Designing a nanobody against a helical face of FlgN

This site on the FlgN protein mixes two kinds of chemistry. Charged glutamates, arginines and lysine lie beside hydrophobic side chains, mostly on helices, so a binder has to cover nonpolar surface without stranding charges away from water or a polar partner. All structures here are modelled, and every effect on binding comes from a computed interface score rather than a measurement.

The target sequence: MKEQLKDVMVKEYRALKELLESLDRQHELYLKNDIFQLEDIVKTIESNNRVIAELEVERRKITGANSMNEIVRAFEDEELENNYRNIKRLLQEIKVQKESNELLFRQGLVFTNRILNIFSPNKNLKTYNSLGRIGK

The starting nanobody: QVQLVESGGGLVQPGGSLRLSCAASRSIFSLYIIGWYRQAPGKERESVASHSRSGTTNYADSVKGRFTISRDNAKNTVYLQMNSLKPEDTAVYYCTTSEGPYGDLSWGQGTQVTVSS

Structure prediction before any mutation:
Amino acid sequence: MKEQLKDVMVKEYRALKELLESLDRQHELYLKNDIFQLEDIVKTIESNNRVIAELEVERRKITGANSMNEIVRAFEDEELENNYRNIKRLLQEIKVQKESNELLFRQGLVFTNRILNIFSPNKNLKTYNSLGRIGK
Amino acid sequence: QVQLVESGGGLVQPGGSLRLSCAASRSIFSLYIIGWYRQAPGKERESVASHSRSGTTNYADSVKGRFTISRDNAKNTVYLQMNSLKPEDTAVYYCTTSEGPYGDLSWGQGTQVTVSS
């Protein structure tokens, strides 16, 4: 049981790290306004999330209804405790990067709406591509 | 925190069906994972079914093929369709959710299901 949990945690840590790398890349692509690579990175992030969700199912089968704090306290195992601490840190980094990417996306939408009002009497136009080329 | 309210439990004869419902205080689309646990008298809580935001479903072996978890985003409700019920399915059923990977479970109040002749 303890060894199975450690194995899943290592796999999930790696999957979470890959998600963070994809989110870092997404942030860079937003700053560069690279529309084509933004479409590709969305697919990569969706794949990252699916892998994590599958690993979470496996982890929950091992831990049952117990919280991770209860599990870590019960086993009194230094390696397990360190793995959990590292995962918590990584989850917080992911949360921060997601929030940063969301802010960039919202700022792009606001700027696009302002440009639409200046250049076009028809408000149904798609303007992200125009704004992106201008903002480069 | 997320509030979960279960309904649809009751008394049913062996071979019968019930549909449990779980209403959430926020959009079920935003929940990382939502599912069902049960606790029979004198036993530990066990996972019955789960549905992740990514679309992954999972079932306990004892209910596979008889129970189906589904969601209705328009009604903001998750369902557990329970067919071919057995006395062994008698338990309090809890709707549960987690906010993300490694997150603690949030629990509803539970709804009693009794399968007895």

Numbering is sequential along each chain, not an antibody scheme. At the start, the binder's CDR3 loop makes contact through Pro101, Tyr102, Gly103 and Leu105, joined by Asn58 in CDR2 and Tyr37 and Trp107 in the framework. Each trial mutates the incumbent, the best design so far.

Trial 1. S54R, S98A and D104N together rank far worse. In the incumbent, Ser54 in CDR2 grazes target Arg50 and Ala53, while CDR3's Ser98 and Asp104 skim target Arg60 and Ser67/Met68, respectively. The variant cannot be placed reliably. Repulsion between the new arginine and target Arg50 is one possible cause.

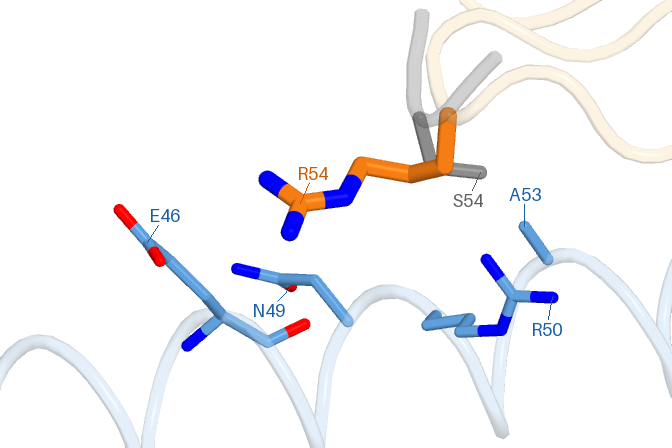
S54R, with the old side chain gray, the new one orange, and target Glu46, Asn49, Arg50 and Ala53 blue. Here and below, any dashes link polar atoms that lie close in one sampled model; a bond that most other predictions lack is treated as absent in the text.

Trial 2. N58Y, G103P and L105N are predicted to be strongly deleterious. Binder Asn58 normally rests on target Val57, and target Arg60 meets both the Leu105 side chain and, through a hydrogen bond, the Gly103 backbone. No dependable complex emerges. Proline may distort that backbone, and asparagine offers less nonpolar surface than leucine.

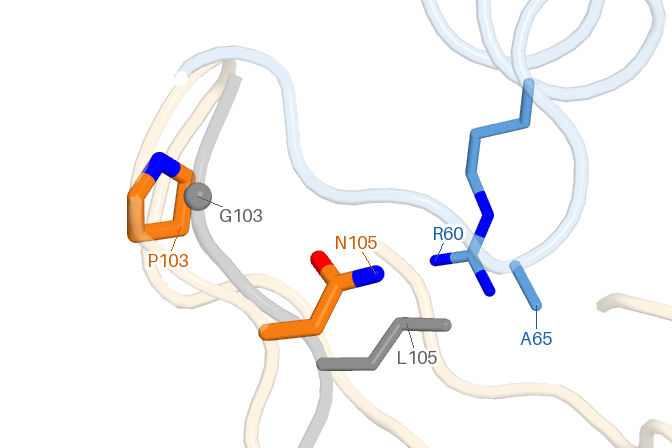
L105N and G103P beside target Arg60 and Ala65.

Trial 3. S52T and T56V rank better and are carried forward. Glancing CDR2 contacts become real packing: Thr52 against target Ala53, and Val56 against target Ala53 and Glu54. Binder Asn58 also gains a hydrogen bond to target Lys61. Each mutation introduces a methyl group, which plausibly suits the small nonpolar patch around the alanine.

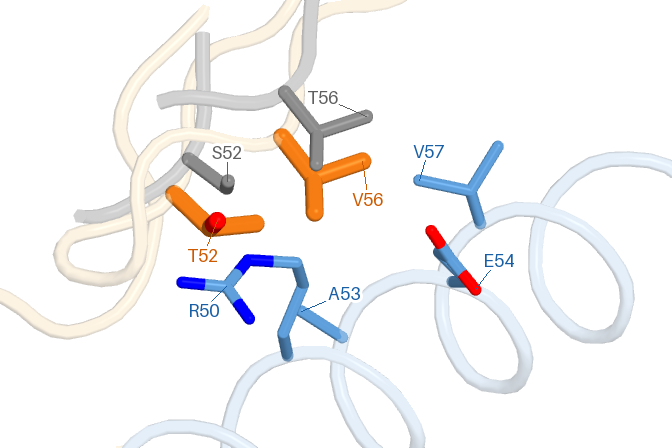
T56V and S52T with target Arg50, Ala53, Glu54 and Val57.

Trial 4. S54I, G100S and Y102N are far inferior by the score. Binder Ser54 and Gly100 make only light contact, but Tyr102 nestles among target Met9, Glu12, Arg59, Met68, Tyr84 and Ile87 and hydrogen-bonds to that glutamate. Asparagine is probably too small and polar for this pocket, although the variant yields no trustworthy structure to check.

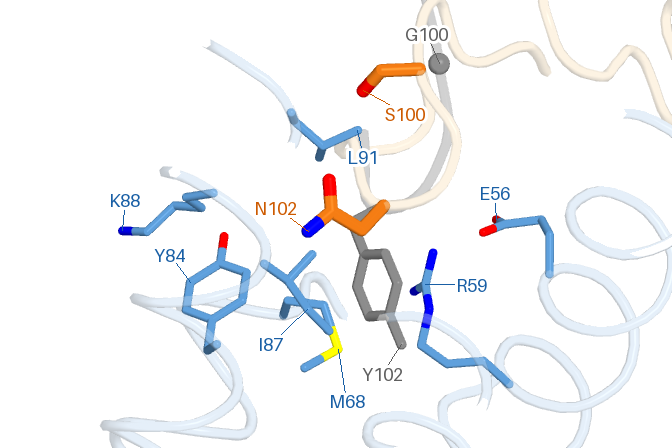
Y102N and G100S with target residues including Glu56, Arg59, Met68, Tyr84 and Ile87.

Trial 5. With N58Q and P101K, the design ranks far worse. The incumbent's Asn58 engages target Val57 and Lys61, and its Pro101 lies against target Ile52 and Leu91. The variant's placement is uncertain. Lysine likely hurts by bringing charge to a hydrophobic patch and loosening the loop.

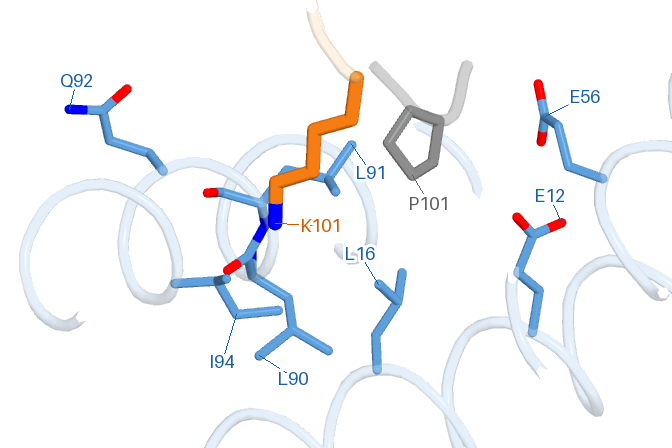
P101K laid onto the earlier pose, near target Glu56, Leu90, Leu91 and Ile94.

Trial 6. N58L and G100L are predicted to be highly deleterious. Binder Leu58 still packs against target Val57 but cannot hydrogen-bond to Lys61, and binder Leu100 loses glycine's faint contact with target Glu56. The added bulk finds no new partner, and CDR3 may need glycine's flexibility.

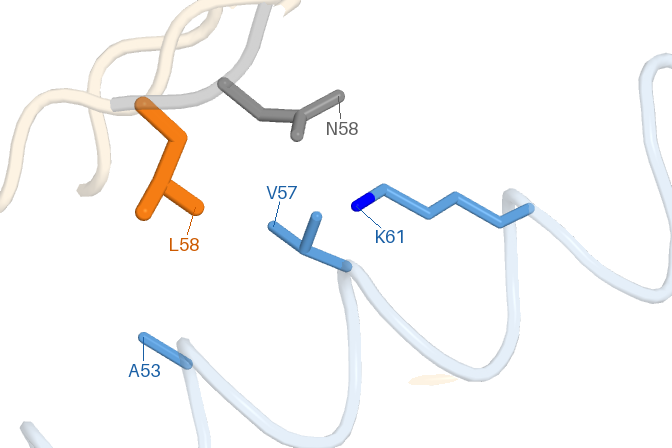
N58L with target Ala53, Val57 and Lys61.

Trial 7. F29S and S54G are superior by the score and enter the incumbent. In CDR1, Ser29 gives up a marginal contact with target Gly135 and Lys136. Binder Gly54 grazes target Asn49, Arg50 and Ala53, just as serine does. Elsewhere, binder Tyr32, Pro101 and Tyr102 gain packing against target Glu56, while binder Asn58 loses its hydrogen bond. The benefit seems indirect, perhaps from loops settling differently.

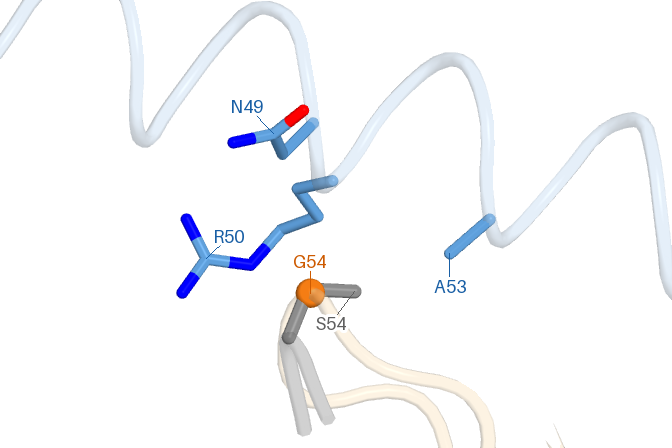
S54G beside target Asn49, Arg50 and Ala53.

Trial 8. Y32S, P101L and Y102N rank far worse. All three original residues press against target Glu56, with the proline also covering target Leu91 and binder Tyr102 filling its pocket. No convincing binding mode remains, plausibly because two aromatic rings and a rigid proline disappear at once.

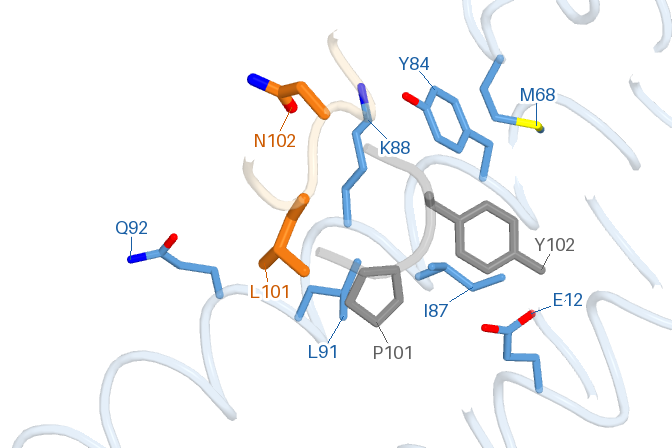
Y102N and P101L laid onto the earlier pose, near target Glu12, Met68, Tyr84, Ile87 and Leu91.

Trial 9. T52S, G54S and V56T, which restore the starting CDR2, are far inferior by the score. Binder positions 52 and 56 fall back to light contact, Tyr32 and Tyr102 stop packing against target Glu56, and binder Ile33 stops packing against target Arg60. New contacts from binder Ser54 to target Asn49 and binder Pro101 to target Ile52 do not compensate.

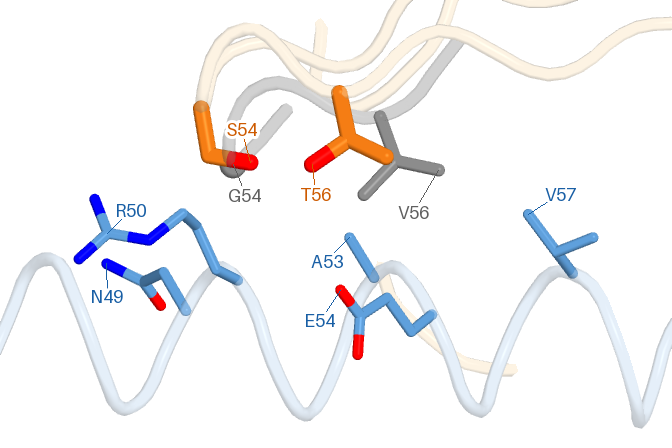
V56T and G54S with target Asn49, Arg50, Ala53, Glu54 and Val57.

Trial 10. The pair G54S and S98P is predicted to be strongly deleterious. The incumbent's Ser98 hydrogen-bonds to target Arg60, whereas proline only leans on it, and the new Ser54 merely brushes target Arg50. The binder shifts, losing the packing of its Ile33 and Val56. Either mutation could drive that movement.

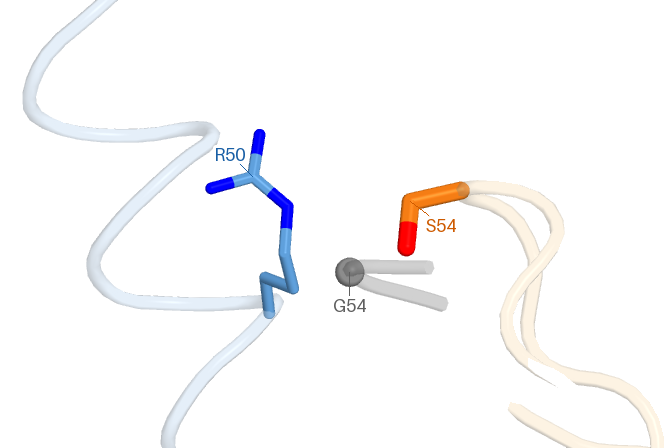
G54S near target Arg50, with the old binder laid onto the new pose.

Trial 11. N58M and Y102F rank worse. Binder Met58 keeps the contact with target Val57. Binder Phe102 stays in the pocket and retains its backbone hydrogen bond, but loses the hydrogen bond to target Glu12 and packing against target Glu56 and Tyr84. This suggests the tyrosine hydroxyl matters, though methionine may share the blame.

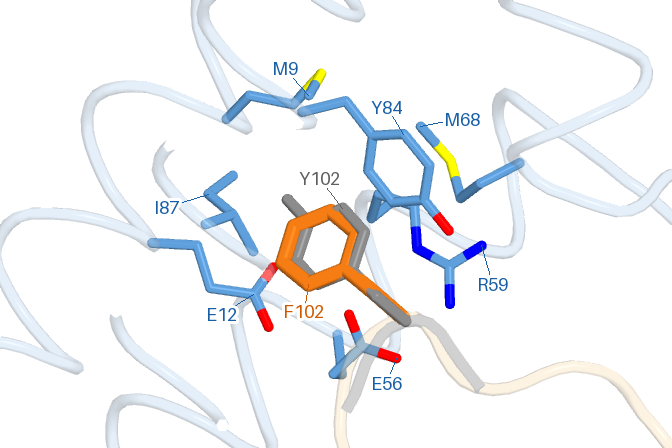
Y102F among target Met9, Glu12, Glu56, Arg59, Met68, Tyr84 and Ile87.

Trial 12. T52S and G103S give a design that is inferior by the score. Binder Ser103 preserves the backbone bond to target Arg60, but Ser52 in CDR2, lacking threonine's methyl, scarcely reaches target Ala53. Binder Tyr32 and Ile33 also lose their packing, pointing to a looser fit.

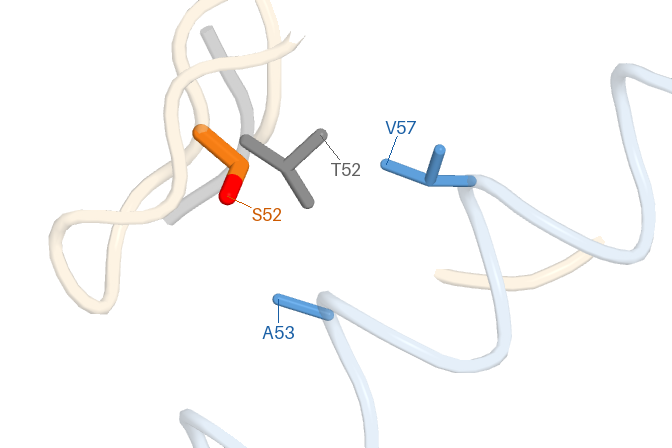
T52S beside target Ala53 and Val57.

Trial 13. G54S and V56T rank far worse. Binder Thr56 loses valine's packing against target Ala53 and Glu54, while binder Ser54 settles on target Arg50 and binder Pro101 on target Ile52. Compared with trial 9, this shows that keeping Thr52 in the binder does not rescue the pair.

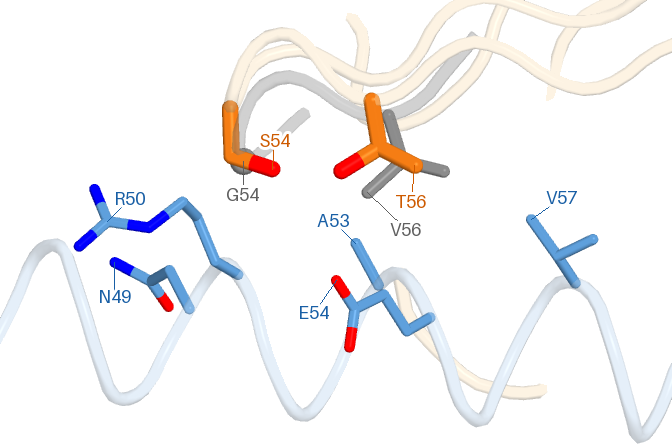
V56T and G54S alongside target Asn49, Arg50, Ala53, Glu54 and Val57.

Trial 14. L31F, I33A and I34V are predicted to be beneficial and are kept. None of the new CDR1 residues touches the target consistently, and Ala33 gives up packing against target Arg60. Binder Asn58 regains its hydrogen bond to target Lys61, while binder Pro101 and Tyr102 lose packing against target Glu56. These contacts do not readily explain the gain.

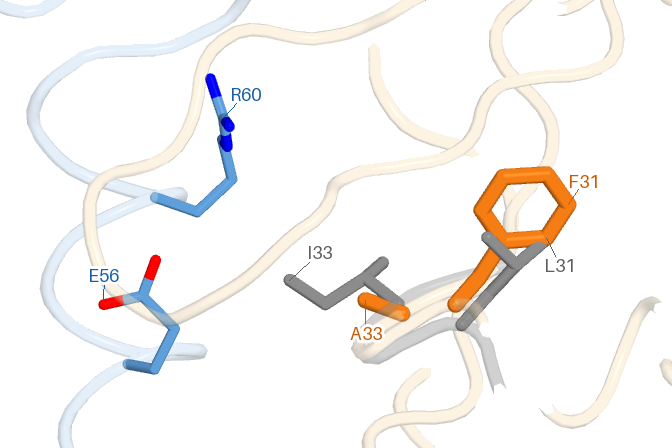
I33A and L31F with target Glu56 and Arg60.

Trial 15. G54R, G100S and L105Y are far inferior by the score. The incumbent's Gly54 sits near target Arg50, its Gly100 skims target Glu56, and its Leu105 lies against target Arg60. The variant has no reliable placement. Crowding or charge repulsion could be responsible.

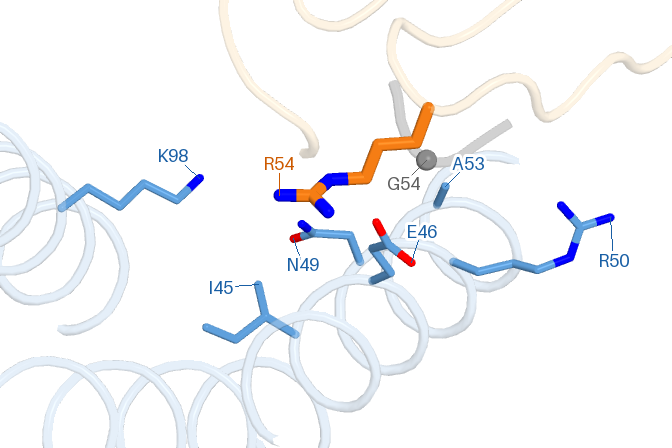
G54R laid onto the earlier pose, near target Glu46, Asn49, Arg50 and Ala53.

Trial 16. Y32N, G103L and L105Q rank far worse. They replace the ring covering target Glu56 and two residues holding target Arg60, and the modelled complex becomes unreliable. Leucine may not fit where glycine sits, and the two amides probably pack less well than the side chains they replace.

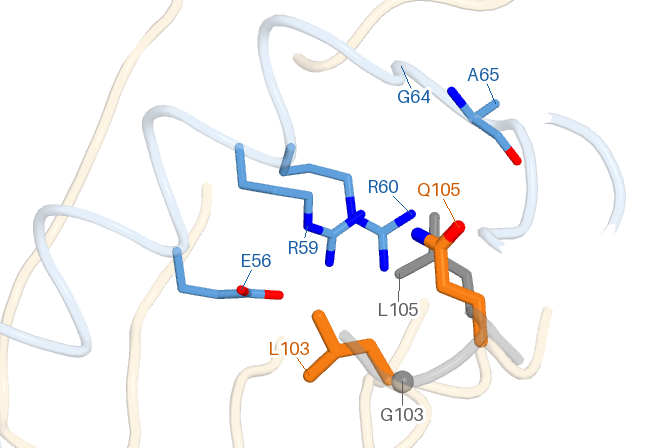
G103L and L105Q laid onto the earlier pose, near target Glu56, Arg59, Arg60 and Ala65.

The best design comes from trial 14 and ranks far better than the start. It carries F29S, L31F, I33A, I34V, S52T, S54G and T56V, and its interface is predicted with confidence.

The final sequence: QVQLVESGGGLVQPGGSLRLSCAASRSISSFYAVGWYRQAPGKERESVASHTRGGVTNYADSVKGRFTISRDNAKNTVYLQMNSLKPEDTAVYYCTTSEGPYGDLSWGQGTQVTVSS

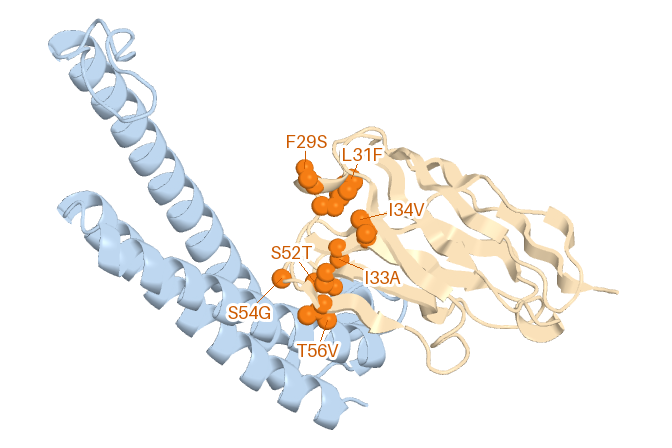
The final complex, with the target pale blue, the binder pale orange, and side chains that differ from the start as orange spheres.

What does FlgN want from a binder? The predictions favor a CDR3 anchored by Tyr102, whose ring fills a largely hydrophobic pocket while its hydroxyl bonds to target Glu12 and its backbone to target Glu56. Around it, they favor nonpolar Pro101 on target Leu91, and flexible Gly103 and aliphatic Leu105 at target Arg60. Binder aromatics extend the interface, with Tyr32 on target Glu56 and Tyr37 and Trp107 of the framework on target Ala65.

In CDR2, the favored residues are compact: methyl-bearing Thr52 and Val56 over target Ala53, glycine at 54, and Asn58, which both packs on target Val57 and bonds to target Lys61. The binder's Gly55 backbone adds a hydrogen bond to target Arg50.

The predictions disfavor designs with larger residues at binder positions 54, 100 or 103, proline at 98, lysine at 101, or small polar replacements for Tyr32 and Tyr102. Because every trial combines mutations, each single-position preference remains an inference.